# Mutating a nanobody against cold shock protein CspD

The target is the bacterial cold shock protein CspD.

Target sequence: MAEGKIKRVTDKGFGFIETDSGSDMFFHSSALEGVNYDDLREGQLVSYNVGSGPKGPRAENVQLLED

Starting nanobody, numbered sequentially along the chain: QVQLQESGGGLVQPGGSLRLSCAASGFTFSSYNLSWVRQAPEKGLEWVSTIGSKNGTTYYKDSVKGRFTVSRDNAKNTLYLQMNSLKPEDAAQYYCARLPNGVLVIEDYEDLLRGQGTQVTVSS

Predicted complex (target, then binder):
Amino acid sequence: MAEGKIKRVTDKGFGFIETDSGSDMFFHSSALEGVNYDDLREGQLVSYNVGSGPKGPRAENVQLLED
Amino acid sequence: QVQLQESGGGLVQPGGSLRLSCAASGFTFSSYNLSWVRQAPEKGLEWVSTIGSKNGTTYYKDSVKGRFTVSRDNAKNTLYLQMNSLKPEDAAQYYCARLPNGVLVIEDYEDLLRGQGTQVTVSS
């Protein structure tokens, strides 16, 4: 379980989470749990698990951290 | 000019080990996330591992996790892949790749900055 901030949300159904290392972690809208993609905003805190996809690591189980 | 040159491939038996190297030049090596990708005969390119530039955090495809270790030596501008417990499905042409600034994934395999590759063959 990792935490990060939403850095970019594209109009193509994917985005990026800013990690502690300063690199951007890719996520697809299908990885979201408990939040609609259209409701995401830059700067929101999220938790996620690191998984893998055909093009590299990606965030899975992405959830907003409301607190 | 950006150059990436892979080496260290060869023929091994199942269960064997190889260490791949990738010599880099023409860019600020320490500033880029780097990946290993591979291509088996009649298959597309497949991501294997990524190593980050800042913290050196490593990521692996599930099927190689625990068997492969990616590392980098910024003083020598060199990326490594230690491959242990090799299986027939690991046989492929292996490429090192420079990722776009700031990202950990390959955005487009057709535009991927990579070398010419080094062949890994695992005999049965």
């Amino acid at each position: 379980m990792a935490e990060g901030k939403i850095k970019r949300v594209t109009d193509k159904g994917f985005g990026f989470i800013e990690t502690d290392s300063g690199s951007d972690m890719f996520f697809h809208s299908s990885a979201l749990e408990g939040v609609n993609y259209d409701d995401l905003r830059e700067g929101q805190l999220v938790s996620y698990n690191v998984g893998s996809g055909p093009k590299g690591p990606r965030a899975e189980n992405v959830q907003l951290l409301e607190d | 000019q950006v150059q990436l040159q892979e080496s260290g491939g060869g023929l091994v038996q199942p269960g064997g080990s190889l260490r791949l190297s990738c010599a880099a030049s023409g860019f600020t090596f320490s500033s880029y996330n780097l990946s290993w990708v591979r291509q088996a005969p009649e298959k597309g390119l497949e991501w294997v591992s990524t190593i980050g530039s800042k913290n050196g955090t490593t990521y692996y495809k599930d099927s190689v996790k625990g068997r492969f270790t990616v590392s980098r030596d910024n003083a020598k501008n060199t990326l490594y892949l230690q491959m242990n417990s090799l299986k027939p499905e690991d046989a492929a042409q292996y490429y090192c790749a420079r990722l776009p600034n700031g990202v950990l994934v390959i955005e487009d395999y057709e535009d991927l900055l990579r070398g010419q590759g080094t062949q890994v063959t695992v005999s049965s």

All structures and binding outcomes here are predictions from a computed model of the interface, not measurements.

## L104T + I106Y

On this prediction, L104T + I106Y would make binding far weaker than in the starting design, which is the first incumbent. Both positions lie in the binder's CDR3 loop, where L104 rests against target S23 and the I106 backbone hydrogen-bonds to that of target K55. The variant cannot be placed reliably on the target, so its contacts and the share of each mutation are unknown.

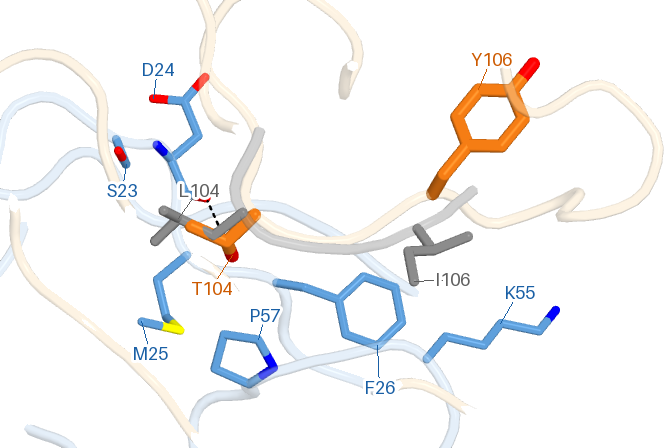
L104T + I106Y near target S23, D24, M25 and K55, with old side chains in gray, new ones in orange and target residues in blue. These views use one predicted model apiece and draw its polar contacts as dashes; only those that persist from model to model count as bonds in the text.

## G102I + I106V

Under G102I + I106V, the predicted affinity moves downward. These CDR3 positions keep their backbone hydrogen bonds, 102 with target D24 and 106 with target K55, and the new isoleucine also leans on D24. The contacts do not explain the loss. Glycine allows backbone angles that a β-branched residue disfavors, so loop strain is one possibility.

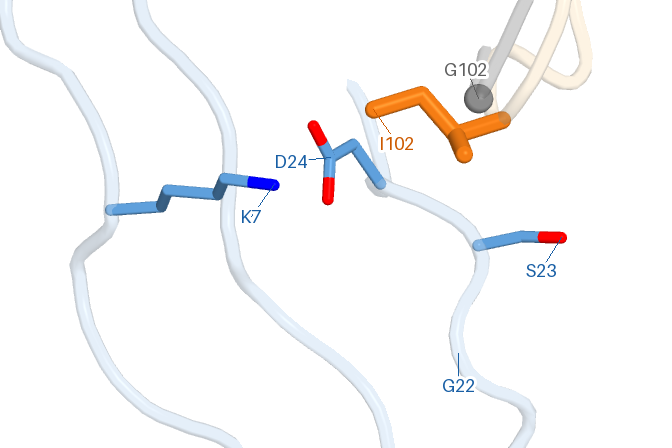
G102I beside target G22, S23 and D24.

## K54T + Y59L

Engineered into the incumbent, K54T + Y59L is predicted to loosen binding greatly. In the binder's CDR2, K54 touches target S21, while Y59 covers a hydrophobic patch of target M25, V50 and P57. No dependable binding pose emerges for the variant. Leucine may lack the reach and flat face that let tyrosine span this patch, although K54T could also contribute.

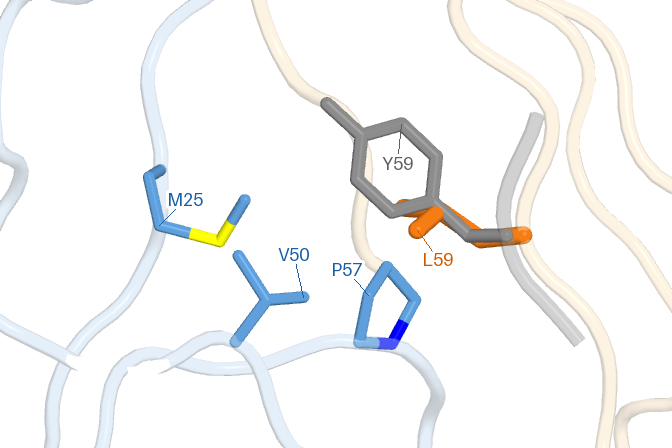
Y59L with target M25, V50 and P57.

## L104F + Y109R

Under L104F + Y109R, the modelled interface becomes weaker. Phenylalanine extends the contact at binder position 104 from target S23 to M25 and P57 as well. Further along CDR3, arginine gives up the hydrogen bond from Y109 to the target P54 backbone and finds no lasting partner, and binder E107 loses its backbone bond to target K55. These losses plausibly outweigh the added packing.

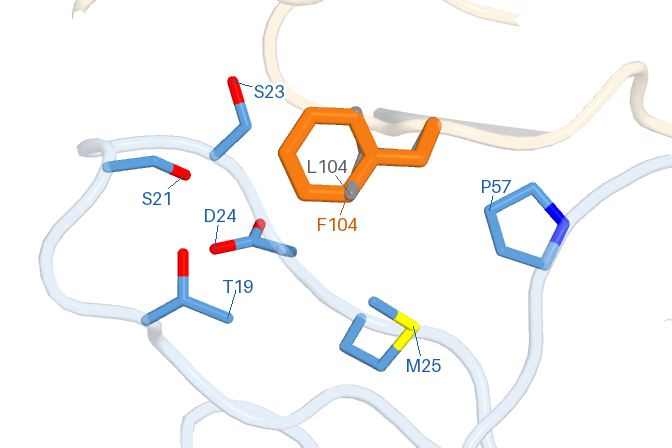
L104F among target S23, M25 and P57.

## I106F

I106F alone would make binding weaker, according to the prediction. The backbone hydrogen bond between binder position 106 and target K55 disappears, and phenylalanine only grazes that lysine. A side-chain change thus costs a main-chain bond, which suggests that the bulky ring shifts this stretch of CDR3.

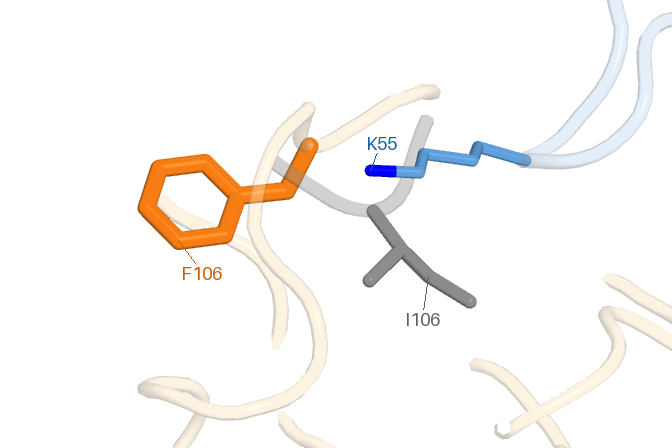
I106F next to target K55.

## V105S + E107Y

With V105S + E107Y, the computed affinity falls. Binder V105 nestles among target F26, K55, G56 and P57, whereas serine packs only against G56 and hydrogen-bonds to the P57 backbone. Tyrosine at 107 reaches target F16 but loses the backbone bond to K55. Binder L104 also gains a backbone bond with target D24. The new contacts apparently do not repay the lost nonpolar packing and K55 bond.

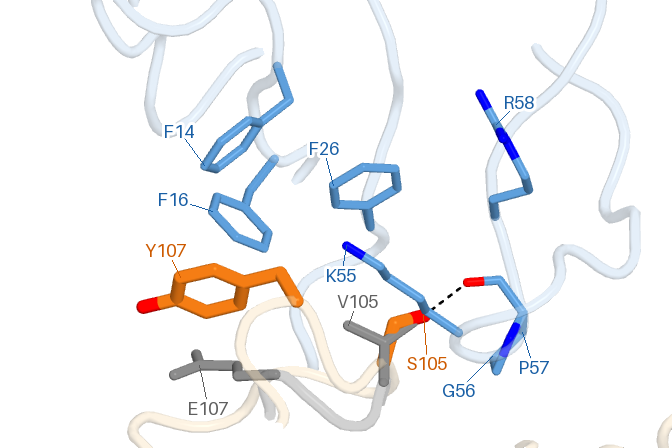
V105S + E107Y with target F16, F26, K55, G56 and P57.

## T50V + I106Q

Introduced into the incumbent, T50V + I106Q loosens predicted binding. Binder position 50, in CDR2, only brushes target P57 as either residue. Glutamine at 106 loses the backbone bond with target K55, and binder Y109 loses its bond to the target P54 backbone, although binder framework residue W47 gains one to the backbone of target G53. Disturbance of CDR3 seems the likelier cause, but neither mutation is isolated.

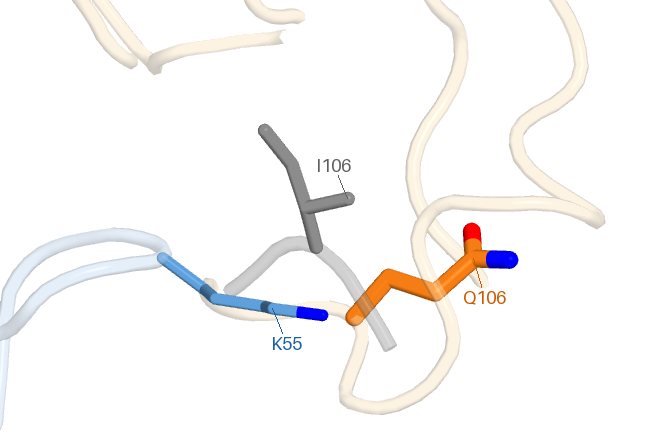
I106Q beside target K55.

## V103I + I106P

Under V103I + I106P, the interface is expected to weaken. Binder V103 has marginal contact with target F16 and D24, and isoleucine keeps none consistently. Proline, which has no amide hydrogen and restricts the backbone, loses the bond from position 106 to target K55, a plausible cause of the decline. Binder Y109 meanwhile moves its hydrogen bond from the backbone of target P54 to that of K55 and settles against the lysine.

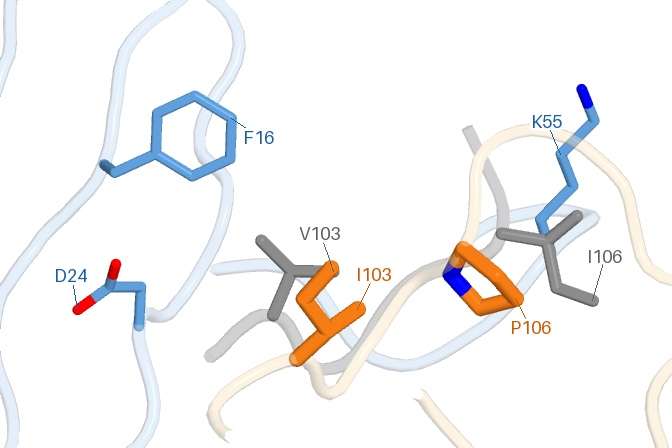
V103I + I106P near target F16, D24 and K55.

## Y59L + L104T

On this prediction, Y59L + L104T would make binding much weaker, leaving the starting design as the incumbent. The variant removes the binder's aromatic ring from target M25, V50 and P57 and its leucine from target S23, and it has no trustworthy pose. Each mutation has now appeared in two severe losses, which casts suspicion on both without testing either alone.

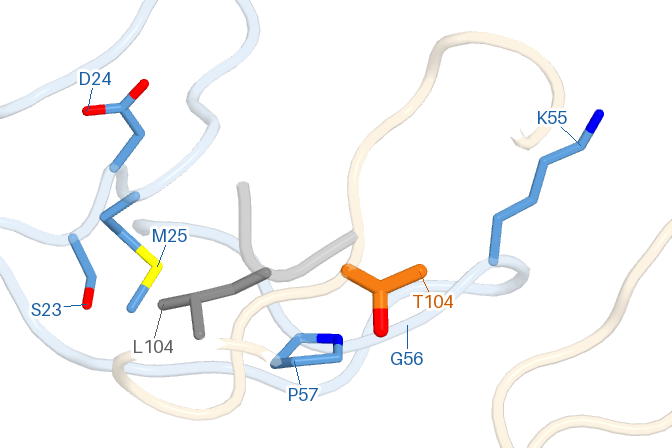
L104T with target S23, D24, M25 and P57.

## V103R + V105M

Under V103R + V105M, the predicted affinity moves upward, and the variant becomes the incumbent. Where binder V103 scarcely reaches the target, arginine forms a salt bridge with target D24 and lies against F16. It also approaches the like charge of target R8, a cost that appears tolerable. Methionine at 105 keeps the packing with target F26, K55 and G56 but gives up P57. The salt bridge is an attractive explanation, though the gain belongs to the pair.

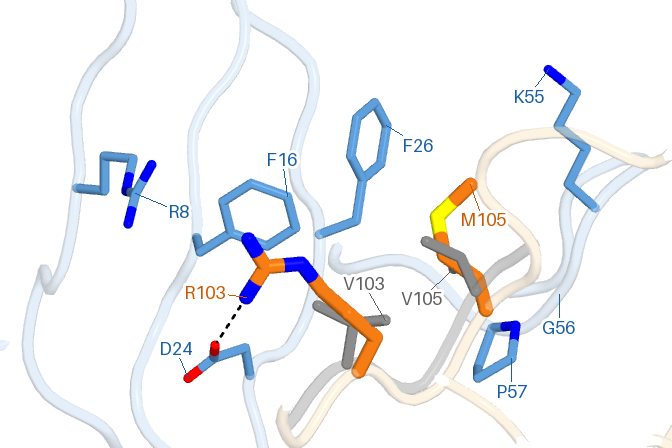
V103R + V105M among target R8, F16, D24, F26 and K55.

## R103S + M105A

Engineered into the new incumbent, R103S + M105A loosens modelled binding. Serine at binder position 103 loses both the salt bridge to target D24 and the contact with F16. Alanine at 105 retains target G56 but no longer reaches F26 or K55. Side-chain length seems to matter here, and any relief from repulsion by target R8 does not compensate.

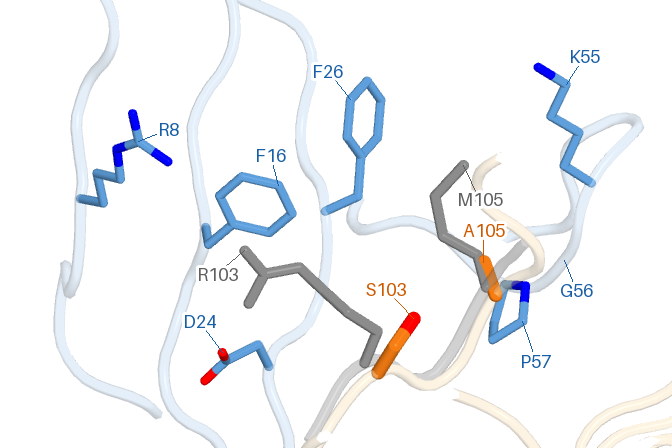
R103S + M105A with target R8, F16, D24, F26 and G56.

## N101E + M105V

With N101E + M105V, the computed interface becomes weaker. Binder position 101, in CDR3, has no persistent target contact before or after. Valine at 105 touches target F26, K55 and G56, as methionine does, and regains P57, so lost contacts do not explain the result. Methionine may fit the site better, or glutamate may affect the loop indirectly.

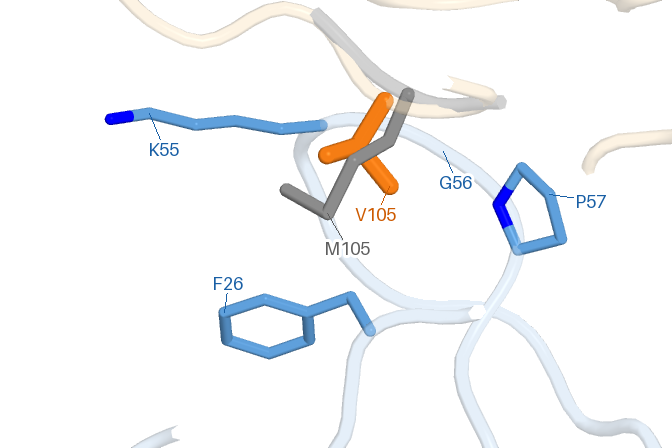
M105V against target F26, K55, G56 and P57.

## T57V + Y109W

T57V + Y109W would make binding stronger on this prediction, and both mutations are carried forward. Binder position 57, in CDR2, makes no stable target contact as threonine or valine. In the incumbent, Y109 hydrogen-bonds to the target P54 backbone and rests on K55. Tryptophan keeps only the K55 contact, and binder I106 now packs there too. The larger ring may help enclose the lysine's aliphatic stem, although an indirect contribution from T57V remains possible.

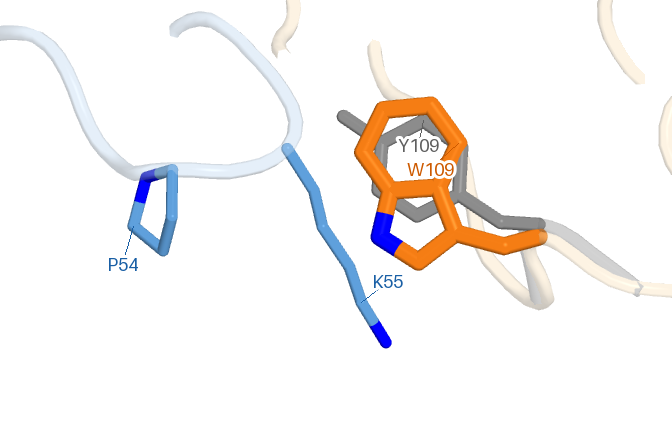
Y109W beside target P54 and K55.

## K54G + R103T

Under K54G + R103T, the expected affinity declines. Glycine at binder position 54 removes the contact with target S21. Threonine at 103 makes only glancing contact with target D24, giving up arginine's salt bridge and its packing against F16 and D24. The result fits a need for a long, positive side chain at 103, but the CDR2 loss may share the responsibility.

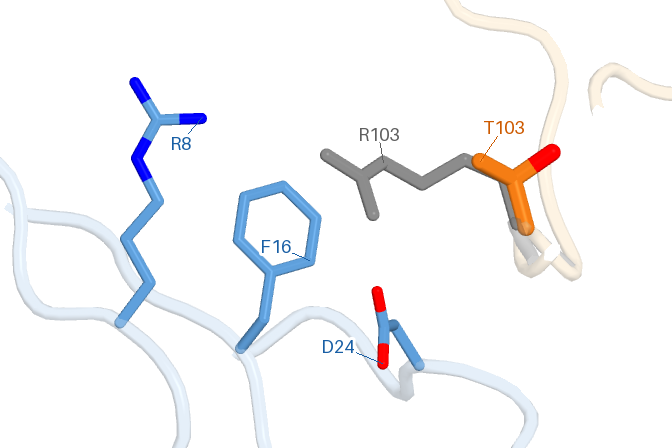
R103T near target R8, F16 and D24.

## W109M

Placed in the incumbent, the W109M mutation loosens predicted binding. Methionine still touches target K55, but binder I106 no longer packs against that residue. This single mutation isolates a preference for tryptophan over methionine at 109. A broad, rigid ring may organize the neighboring loop around the lysine in a way that a flexible chain does not.

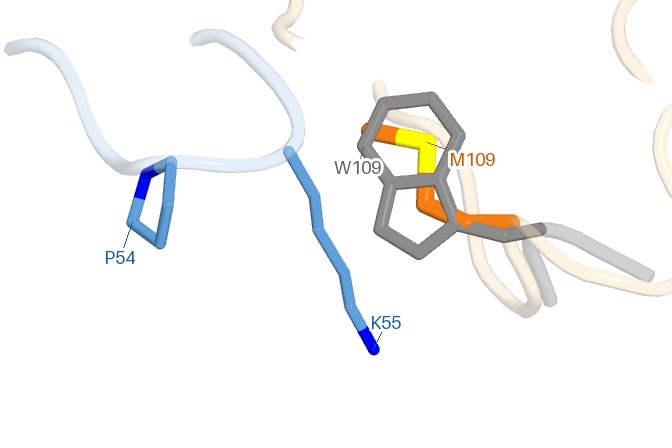
W109M with target P54 and K55.

## L104P + I106L

Under L104P + I106L, the interface is predicted to become far weaker. In the incumbent, L104 lies against target S23 and M25, and I106 holds target K55 through both packing and a backbone bond. The variant's placement is too uncertain to assign contacts. Proline could distort the CDR3 backbone, and leucine lacks the β-branching of isoleucine, but their effects cannot be separated.

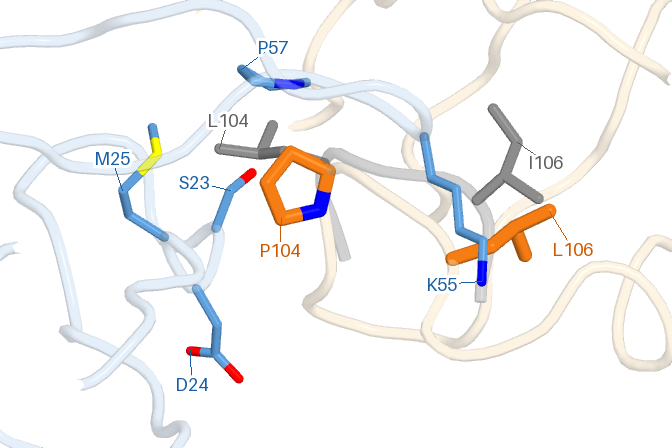
L104P + I106L near target S23, D24, M25 and K55.

## R103T + M105V

According to the prediction, R103T + M105V would make binding far weaker. Threonine at binder position 103 loses the hold on target D24 and F16. Valine at 105 keeps methionine's partners and adds target P57, which binder L104 now touches as well. At target K55, however, binder I106 loses its packing and E107 its backbone bond. Weakening the grip on D24 and K55 together may explain the size of the drop.

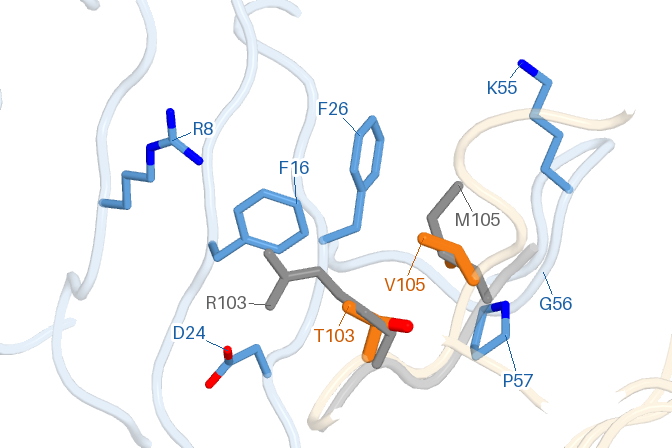
R103T + M105V among target F16, D24, F26, K55 and P57.

## P100E

Under P100E, the computed affinity rises, and the variant becomes the incumbent. Neither proline nor glutamate at this CDR3 position holds a lasting contact with the target. The change appears at binder L104, which gains a backbone-to-backbone hydrogen bond with target D24 and packs against it. The benefit is therefore probably indirect, perhaps because removing proline's constraint lets the loop settle along the target strand.

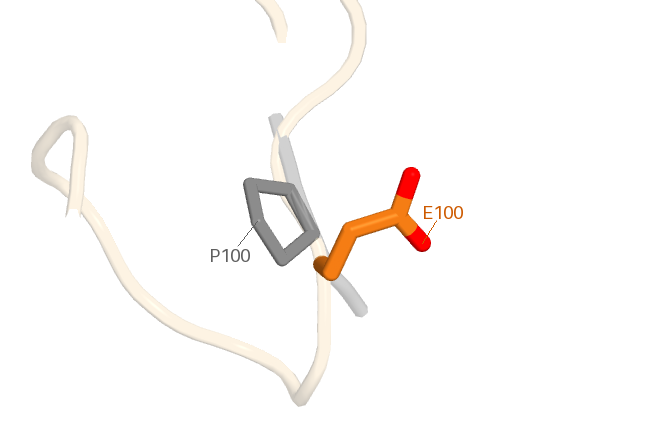
P100E in the binder, with no target residue near enough to be drawn.

## The final design

The best design overall carries T57V + P100E + V103R + V105M + Y109W. It is predicted to bind far better than the starting nanobody, and its interface is modelled with confidence.

Final sequence: QVQLQESGGGLVQPGGSLRLSCAASGFTFSSYNLSWVRQAPEKGLEWVSTIGSKNGVTYYKDSVKGRFTVSRDNAKNTLYLQMNSLKPEDAAQYYCARLENGRLMIEDWEDLLRGQGTQVTVSS

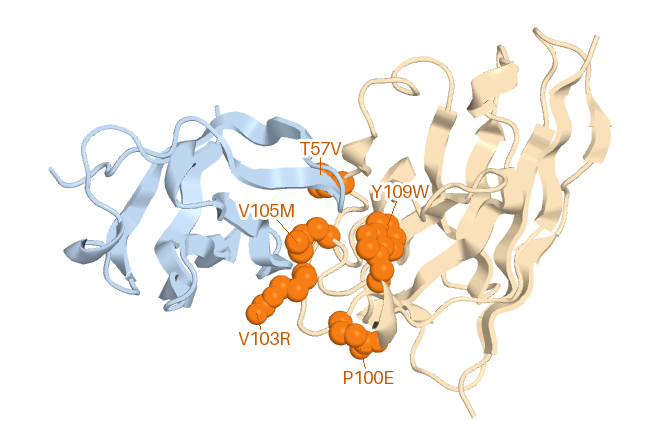
The final complex, with the target in pale blue, the binder in pale orange and side chains that differ from the start as orange spheres.

## What CspD wants from a binder

The predictions favor a CDR3 that grips target D24 and K55 through its backbone, with binder G102 and L104 bonded to D24, and I106 and E107 to K55. Around these bonds, they favor a long, positive arginine at 103 for target D24 and F16, a sizeable nonpolar methionine at 105 for target F26, K55 and G56, and a broad tryptophan ring at 109 for K55. Glutamate is preferred to proline at binder position 100, apparently through loop shape.

Outside CDR3, the favored design keeps aromatic Y59 on target M25, V50 and P57, and W47 on target K55, G56 and P57. Binder N33 hydrogen-bonds to target S23, binder K54 touches target S21, and binder Y60 and D62 bond to target S52.

The predictions disfavor variants that shorten binder R103 or M105, or that replace Y59, G102, L104 or I106, although most of that evidence comes from paired mutations. Only I106F and W109M are shown to be unfavorable alone. Extra contacts are an unreliable guide, since every variant that gains them while losing a CDR3 backbone bond to target K55 is predicted to bind more weakly.